Redesigning a nanobody against a DUF6974 protein

The target was a DUF6974 domain-containing protein from Alphaproteobacteria.

Target sequence: MTKLMNVTIQTFKTENEMELSISRWDGVKDQFMPLFRDAGLVRYSTSKVWNREGQFQLLHVFEYRDQEAAEACIPIWQKIETKWKEKIENVTSGYRGVLIDQFNFDHHHH

Starting nanobody, numbered sequentially along the chain: QVQLQESGGGLVQAGGSLRLSCAASGSLSSDATMGWYRQAPGKQREFVAISFEDLKLYAGSVKGRFTISRDNAKNTVYLQMNSLEPEDTAVYYCNVRDRGEDYWGQGTQVTVSA

Predicted structure:
Amino acid sequence: MTKLMNVTIQTFKTENEMELSISRWDGVKDQFMPLFRDAGLVRYSTSKVWNREGQFQLLHVFEYRDQEAAEACIPIWQKIETKWKEKIENVTSGYRGVLIDQFNFDHHHH
Amino acid sequence: QVQLQESGGGLVQAGGSLRLSCAASGSLSSDATMGWYRQAPGKQREFVAISFEDLKLYAGSVKGRFTISRDNAKNTVYLQMNSLEPEDTAVYYCNVRDRGEDYWGQGTQVTVSA
């Protein structure tokens, strides 16, 4: 299985716009998750970037089952981003890669 | 509080059409999503369609046959179901999510006979 990863940095002009974006997404995200799950999104996480003083950034990490899943999900994300930019100014920059190694240590902790 | 009232279900022959409606009471924000799910006997509830502003998304099994629309002035979402097939038989549920709250209708039965 050849998993694909996407890492996207979303940058806002102000902390208030970043917090508004988080709150807005929290209010609607569960409506989209079944669609993404069925299309092959395996994992999605969002975190606030903490080591870029003076900047207001979210780090989004996407794990897709395979290339087909990424091709199915990415256009859906692009539609959501378009609607997002209509209300909340932001800039995104991203990297896409093929997963070549992965460890999960959570199941080893007792 | 938001309450949902679904209507438009019924019995229809294969190849036929139905239009489902779901009216939401109360005030919805401009970011509210409205959508449709369905559940056939013995199966899990599955996604059908979602409307978020002018963004419309469909499950692959209904693409090209079903059309979601909404009337924001009436807080109402519609599902136009064309070219119905027996496998579309299910209870159809309206769903609204707004401001972190999740609301479900009671469901309306759609039955498609061969």

All structures and outcomes here were computed, not measured, with each swap's effect inferred from how a prediction rated the interface.

1. The mutant E53->V/N95->Q/G100->Q ranked worse than the starting design. The binder's E53, in CDR2, had formed salt bridges with target R24 and K83, which valine cannot do. In CDR3, N95 had hydrogen-bonded to target Q31, while G100 only grazed target G27. The mutant could not be placed reliably, and no single swap could be blamed.

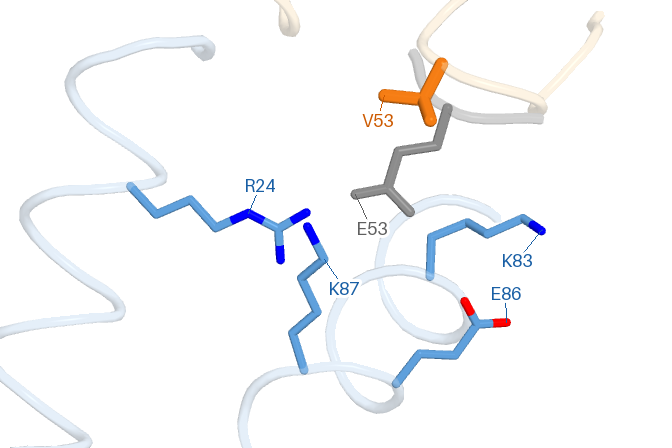
E53->V with target R24, K83, E86 and K87; in close-ups the old side chain is gray, the new one orange and the target blue. Throughout, dashed lines are the polar contacts of just the one model drawn; the discussion ignores those that don't recur across predictions.

2. D31->T was predicted to be deleterious. The binder's D31, in CDR1, had rested against target R24 in a salt bridge. Threonine is similar in size but uncharged, and the binding position became uncertain, suggesting that the starting design leaned on this charge pair.

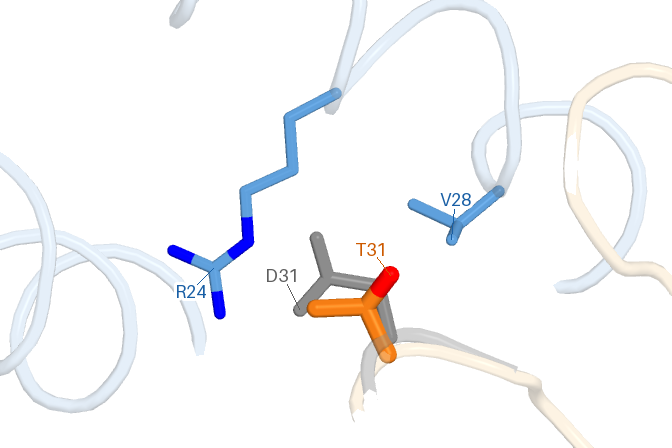
D31->T, overlaid on the earlier pose, with target R24 and V28.

3. I50->Y/E53->D/R97->M ranked worse, with no dependable pose. The binder's CDR3 residue R97 had lain along target G27, V28, D30 and Q31, hydrogen-bonding to the G27 backbone and pairing with D30. Methionine offers length without that polar tip. In CDR2, tyrosine added bulk where I50 had met target Q31 and F32, and aspartate shortened the reach of E53.

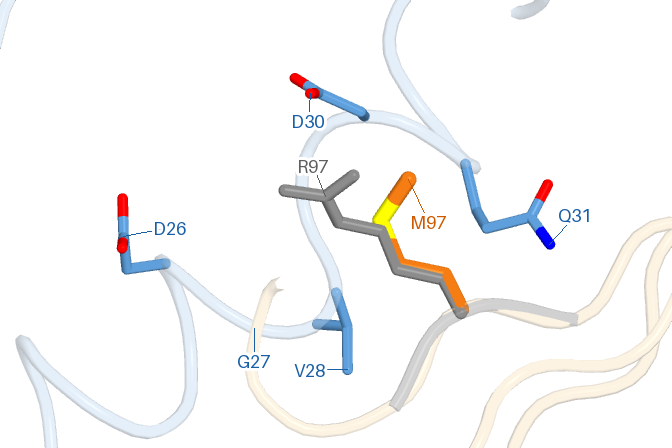
R97->M, overlaid on the earlier pose, with target D26, G27, V28, D30 and Q31.

4. On its own, F52->N ranked worse. The binder's F52, in CDR2, had packed against the aromatic rings of target F32 and W84. A small polar amide probably covers that greasy surface poorly, and the model no longer settled on a complex.

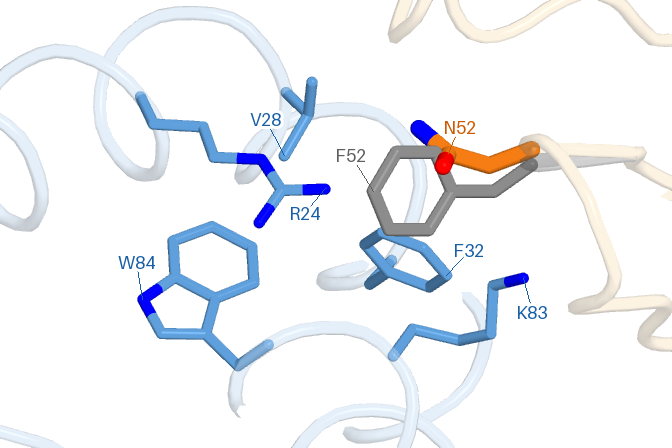
F52->N, overlaid on the earlier pose, with target R24, V28, F32, K83 and W84.

5. D31->N/F52->Y/L57->K was predicted to be deleterious. Asparagine removed the charge facing target R24, while tyrosine kept the ring at binder position 52. Lysine put a positive charge in CDR2 where L57 had touched target F32, L35 and I76. Without a trustworthy pose, their effects could not be separated.

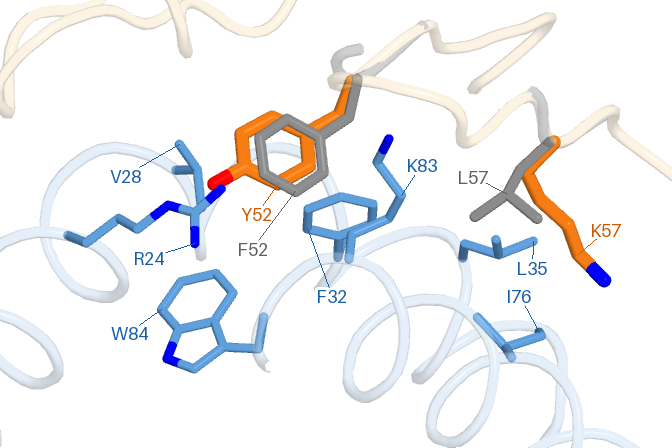
F52->Y and L57->K, overlaid on the earlier pose, with target R24, V28, F32, L35, I76, K83 and W84.

6. With L55->N, the design ranked worse and its placement became doubtful. The binder's L55, in CDR2, had nestled against target F32 and K79. Asparagine is roughly leucine's size but polar, so this spot seemed to need hydrophobic character.

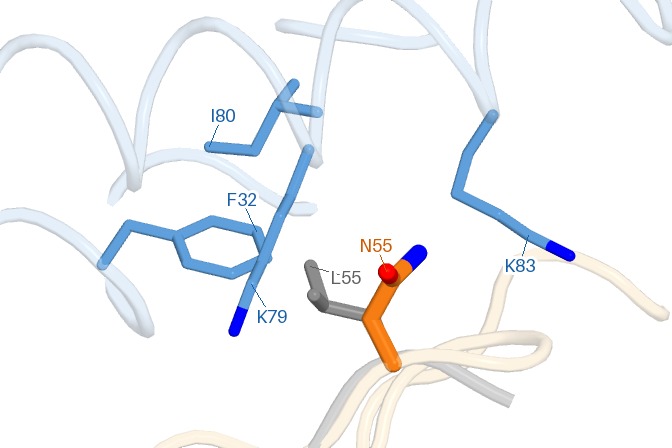
L55->N, overlaid on the earlier pose, with target F32, K79, I80 and K83.

7. The combination I50->R/F52->E/G100->R ranked worse, yielding no convincing complex. The binder's I50 and F52 had both covered target F32, and both became charged. Burying charges against an aromatic patch is usually costly, though the arginine replacing G100 may also have contributed.

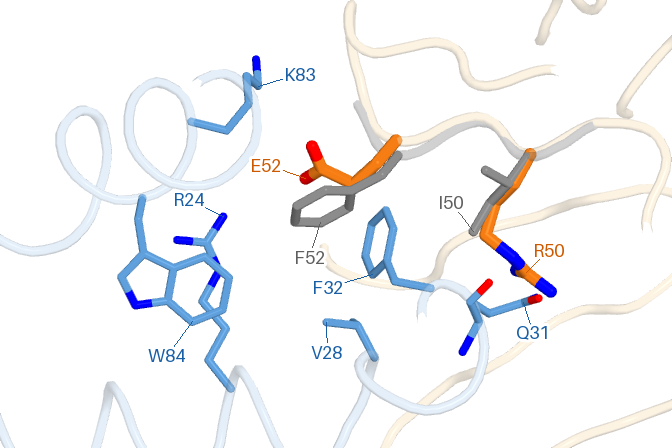
F52->E and I50->R, overlaid on the earlier pose, with target R24, V28, Q31, F32, K83 and W84.

8. The prediction for I50->T/R97->I/G100->D was deleterious. Threonine offered target F32 less nonpolar surface, isoleucine could not reproduce the salt bridge from R97 to target D30, and aspartate added negative charge near target G27. Any of these might explain the unresolved pose.

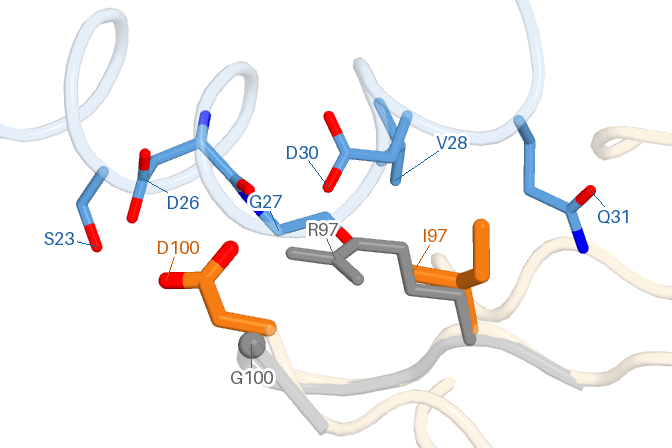
R97->I and G100->D, overlaid on the earlier pose, with target S23, D26, G27, V28, D30 and Q31.

9. F52->L/E53->D/G100->W ranked worse and could not be positioned with confidence. Leucine stayed hydrophobic but lacked the flat ring that had met target F32 and W84. Aspartate kept the charge facing target R24 and K83 on a shorter arm, while tryptophan put bulk where a flexible glycine had been.

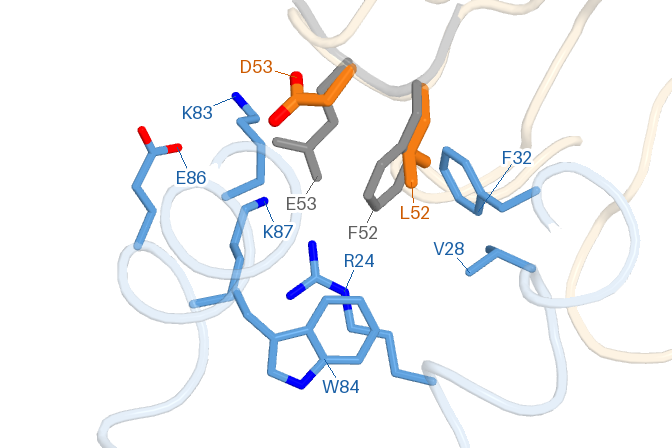
F52->L and E53->D, overlaid on the earlier pose, with target R24, V28, F32, K83, W84, E86 and K87.

10. D31->N/F52->L/D54->Y was predicted to be deleterious. The binder's D54, in CDR2, had formed a salt bridge with target K83, as D31 had with target R24. Losing both acids and the ring of F52 together plausibly left too little to fix the orientation, which was uncertain.

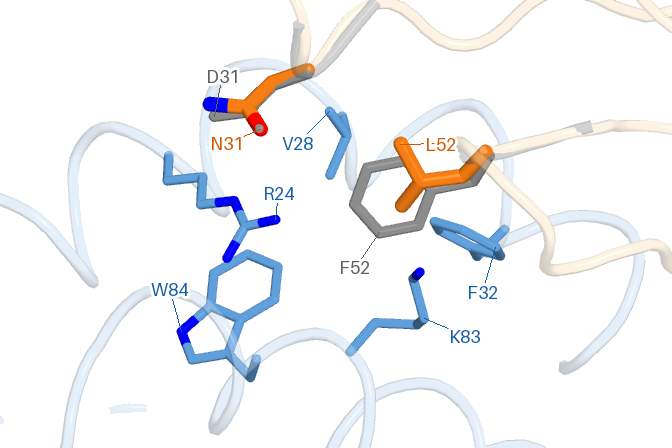
F52->L and D31->N, overlaid on the earlier pose, with target R24, V28, F32, K83 and W84.

11. The single swap E53->S ranked worse, leaving no clear pose. Serine is too short and lacks the charge to bridge target R24 and K83. Those attractions apparently outweighed any repulsion between the binder's E53 and nearby target E86.

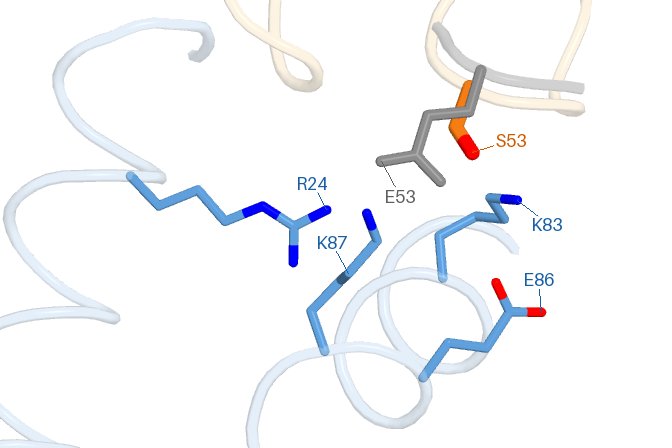
E53->S, overlaid on the earlier pose, with target R24, K83, E86 and K87.

12. N95->F was predicted to be deleterious. Phenylalanine cannot make the hydrogen bond that the binder's N95 had made with target Q31, and its ring might have crowded the site. The modelled complex was too unreliable to tell which mattered.

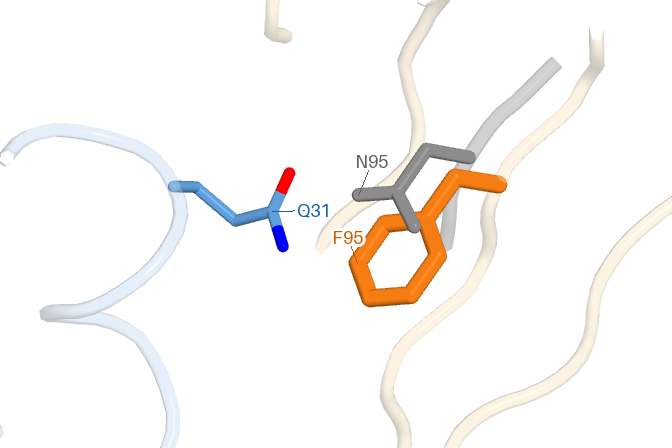
N95->F with target Q31.

13. S30->D/D31->F/R97->Y ranked worse, so the starting design remained the running best. The binder's S30, in CDR1, had only brushed target K87. The other swaps put aromatic rings in place of the charges paired with target R24 and D30, a possible reason why no firm pose emerged.

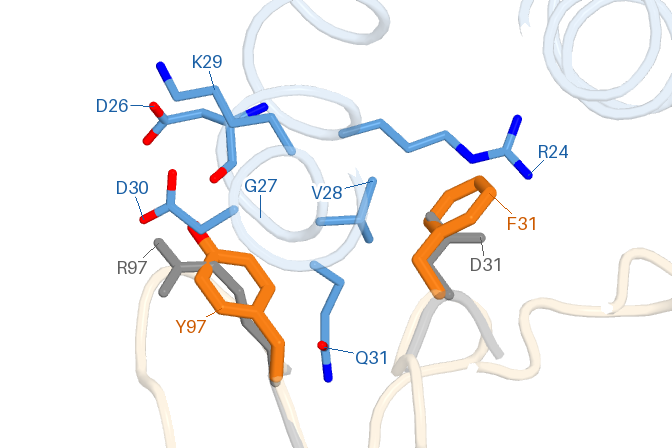
R97->Y and D31->F, overlaid on the earlier pose, with target R24, D26, G27, V28, K29, D30 and Q31.

14. L57->E ranked better and became the running best. The glutamate gave up leucine's contact with target F32 but still packed on L35 and I76, and it added a salt bridge to target K79. That probably suited a position where greasy surface borders a positive charge. Elsewhere, the binder's L55 gained contact with target I80, while E53 let go of target K83.

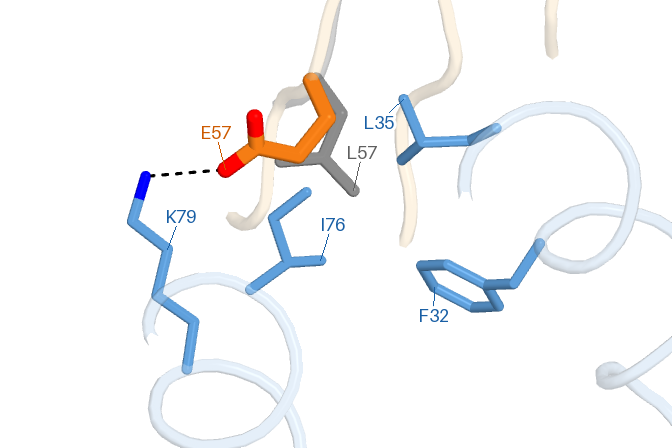
L57->E with target F32, L35, I76 and K79.

15. Y58->F/V96->A/R97->T ranked far worse than the running best, with no credible pose. The binder's Y58 and V96 had only skimmed target L35 and Q31, respectively, whereas R97 had packed on target D30 and Q31 and paired with D30. The lost arginine was the likeliest cause, although it was never changed alone.

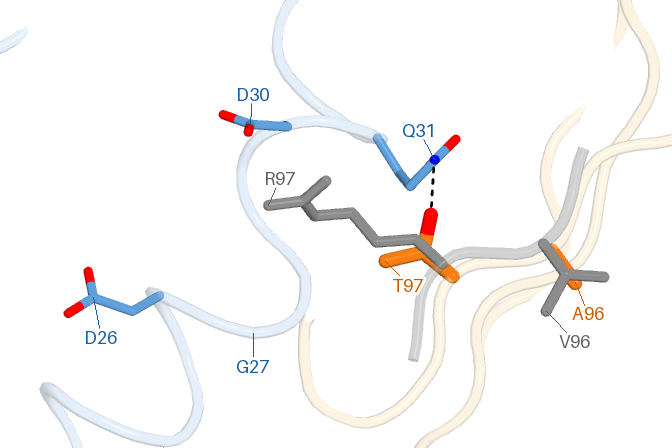
R97->T and V96->A with target D26, G27, D30 and Q31.

16. D31->T/F52->Y/A59->R was predicted to be beneficial, and all three swaps were carried forward. The binder's T31 made no lasting contact, giving up salt bridges to target R24 and K87. However, Y52 kept its ring against target F32 and W84, reached V28 and hydrogen-bonded to R24. In CDR2, R59 formed a salt bridge with target D38, where alanine had touched nothing. Framework residues Y37, R45 and F47 also gained backbone-mediated hydrogen bonds with target Q31, R37 and D38, respectively. Together, these gains may have offset D31->T, which had hurt on its own.

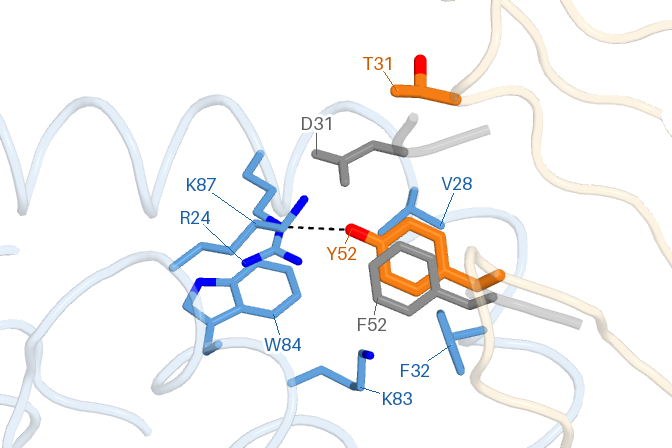
F52->Y and D31->T with target R24, V28, F32, K83, W84 and K87.

17. The reversion E57->L ranked far worse. The binder's E57 had packed on target I76 and K79 and paired with that lysine's charge. Leucine cannot form that salt bridge, and the pose became unreliable, suggesting that this particular sequence depended on it.

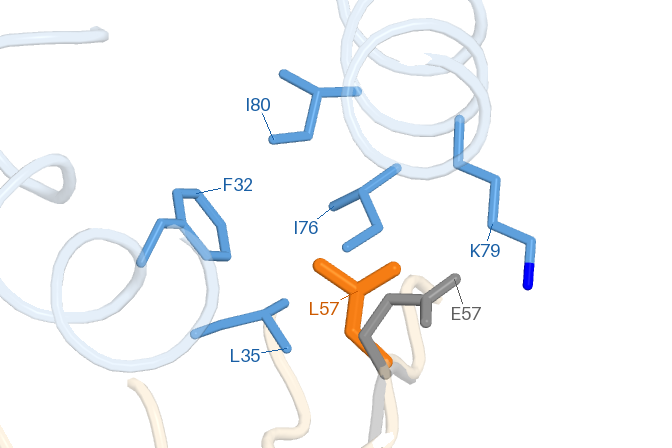
E57->L with target F32, L35, I76, K79 and I80.

18. A32->S/E57->L/E101->R ranked better and became the running best. Leucine again gave up the salt bridge, but here it packed on target L35, I76, K79 and I80. The binder's Y52 lost contact with target W84, and D54 came near the like-charged target E86. Only A32->S in CDR1 and E101->R in CDR3 distinguished this mutant from the previous one, so one or both made the difference. Neither position touched the target steadily before or after, so the contacts did not explain how.

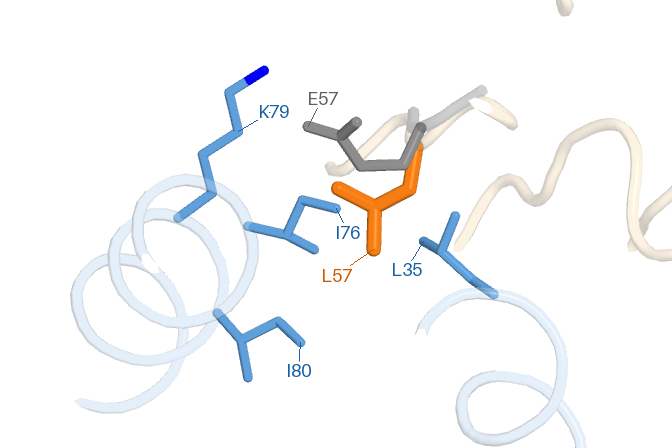
E57->L with target L35, I76, K79 and I80.

19. S29->A was predicted to be beneficial and was kept. Neither serine nor alanine at this CDR1 position made a persistent target contact, and the binder's N95 lost its hydrogen bond to target Q31. The contacts left the gain unexplained, though a shift in loop shape was possible.

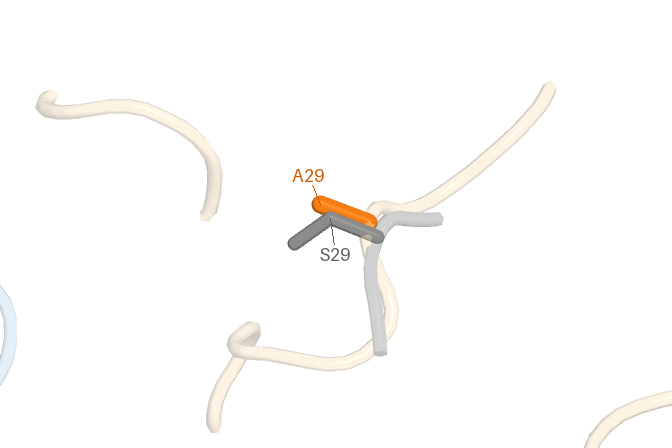
S29->A, with no target residue close enough to be drawn.

That mutant was the overall best, carrying S29->A/D31->T/A32->S/F52->Y/A59->R/E101->R, with position 57 back at leucine. It ranked far better than the start, and its interface was predicted with confidence.

Final sequence: QVQLQESGGGLVQAGGSLRLSCAASGSLASTSTMGWYRQAPGKQREFVAISYEDLKLYRGSVKGRFTISRDNAKNTVYLQMNSLEPEDTAVYYCNVRDRGRDYWGQGTQVTVSA

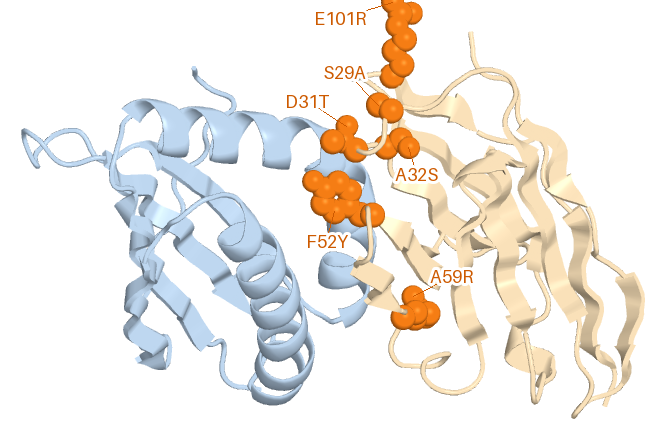
The whole final complex, with the target pale blue, the binder pale orange and side chains that differ from the start as orange spheres.

The predictions favored hydrophobic cover for the target's helical patch of V28, F32, L35, I76, I80 and W84. The binder's F47, I50, L55 and L57 supplied it, along with an aromatic ring at 52, where tyrosine could also hydrogen-bond to target R24. Position 57 accepted either leucine for packing or glutamate for pairing with target K79, depending on the rest of the sequence.

Around that patch, the predictions favored complementary charges: binder E53 facing target R24, K83 and K87, D54 facing K83, and R59 facing D38. Binder R97 lay along target G27 and Q31, and every mutant replacing it ranked worse, though always alongside other swaps. Binder Y37 and D102 added hydrogen bonds to target Q31. The clearest things to avoid were small polar side chains at binder positions 52 and 55, loss of the acid at 53, and a bulky ring at 95.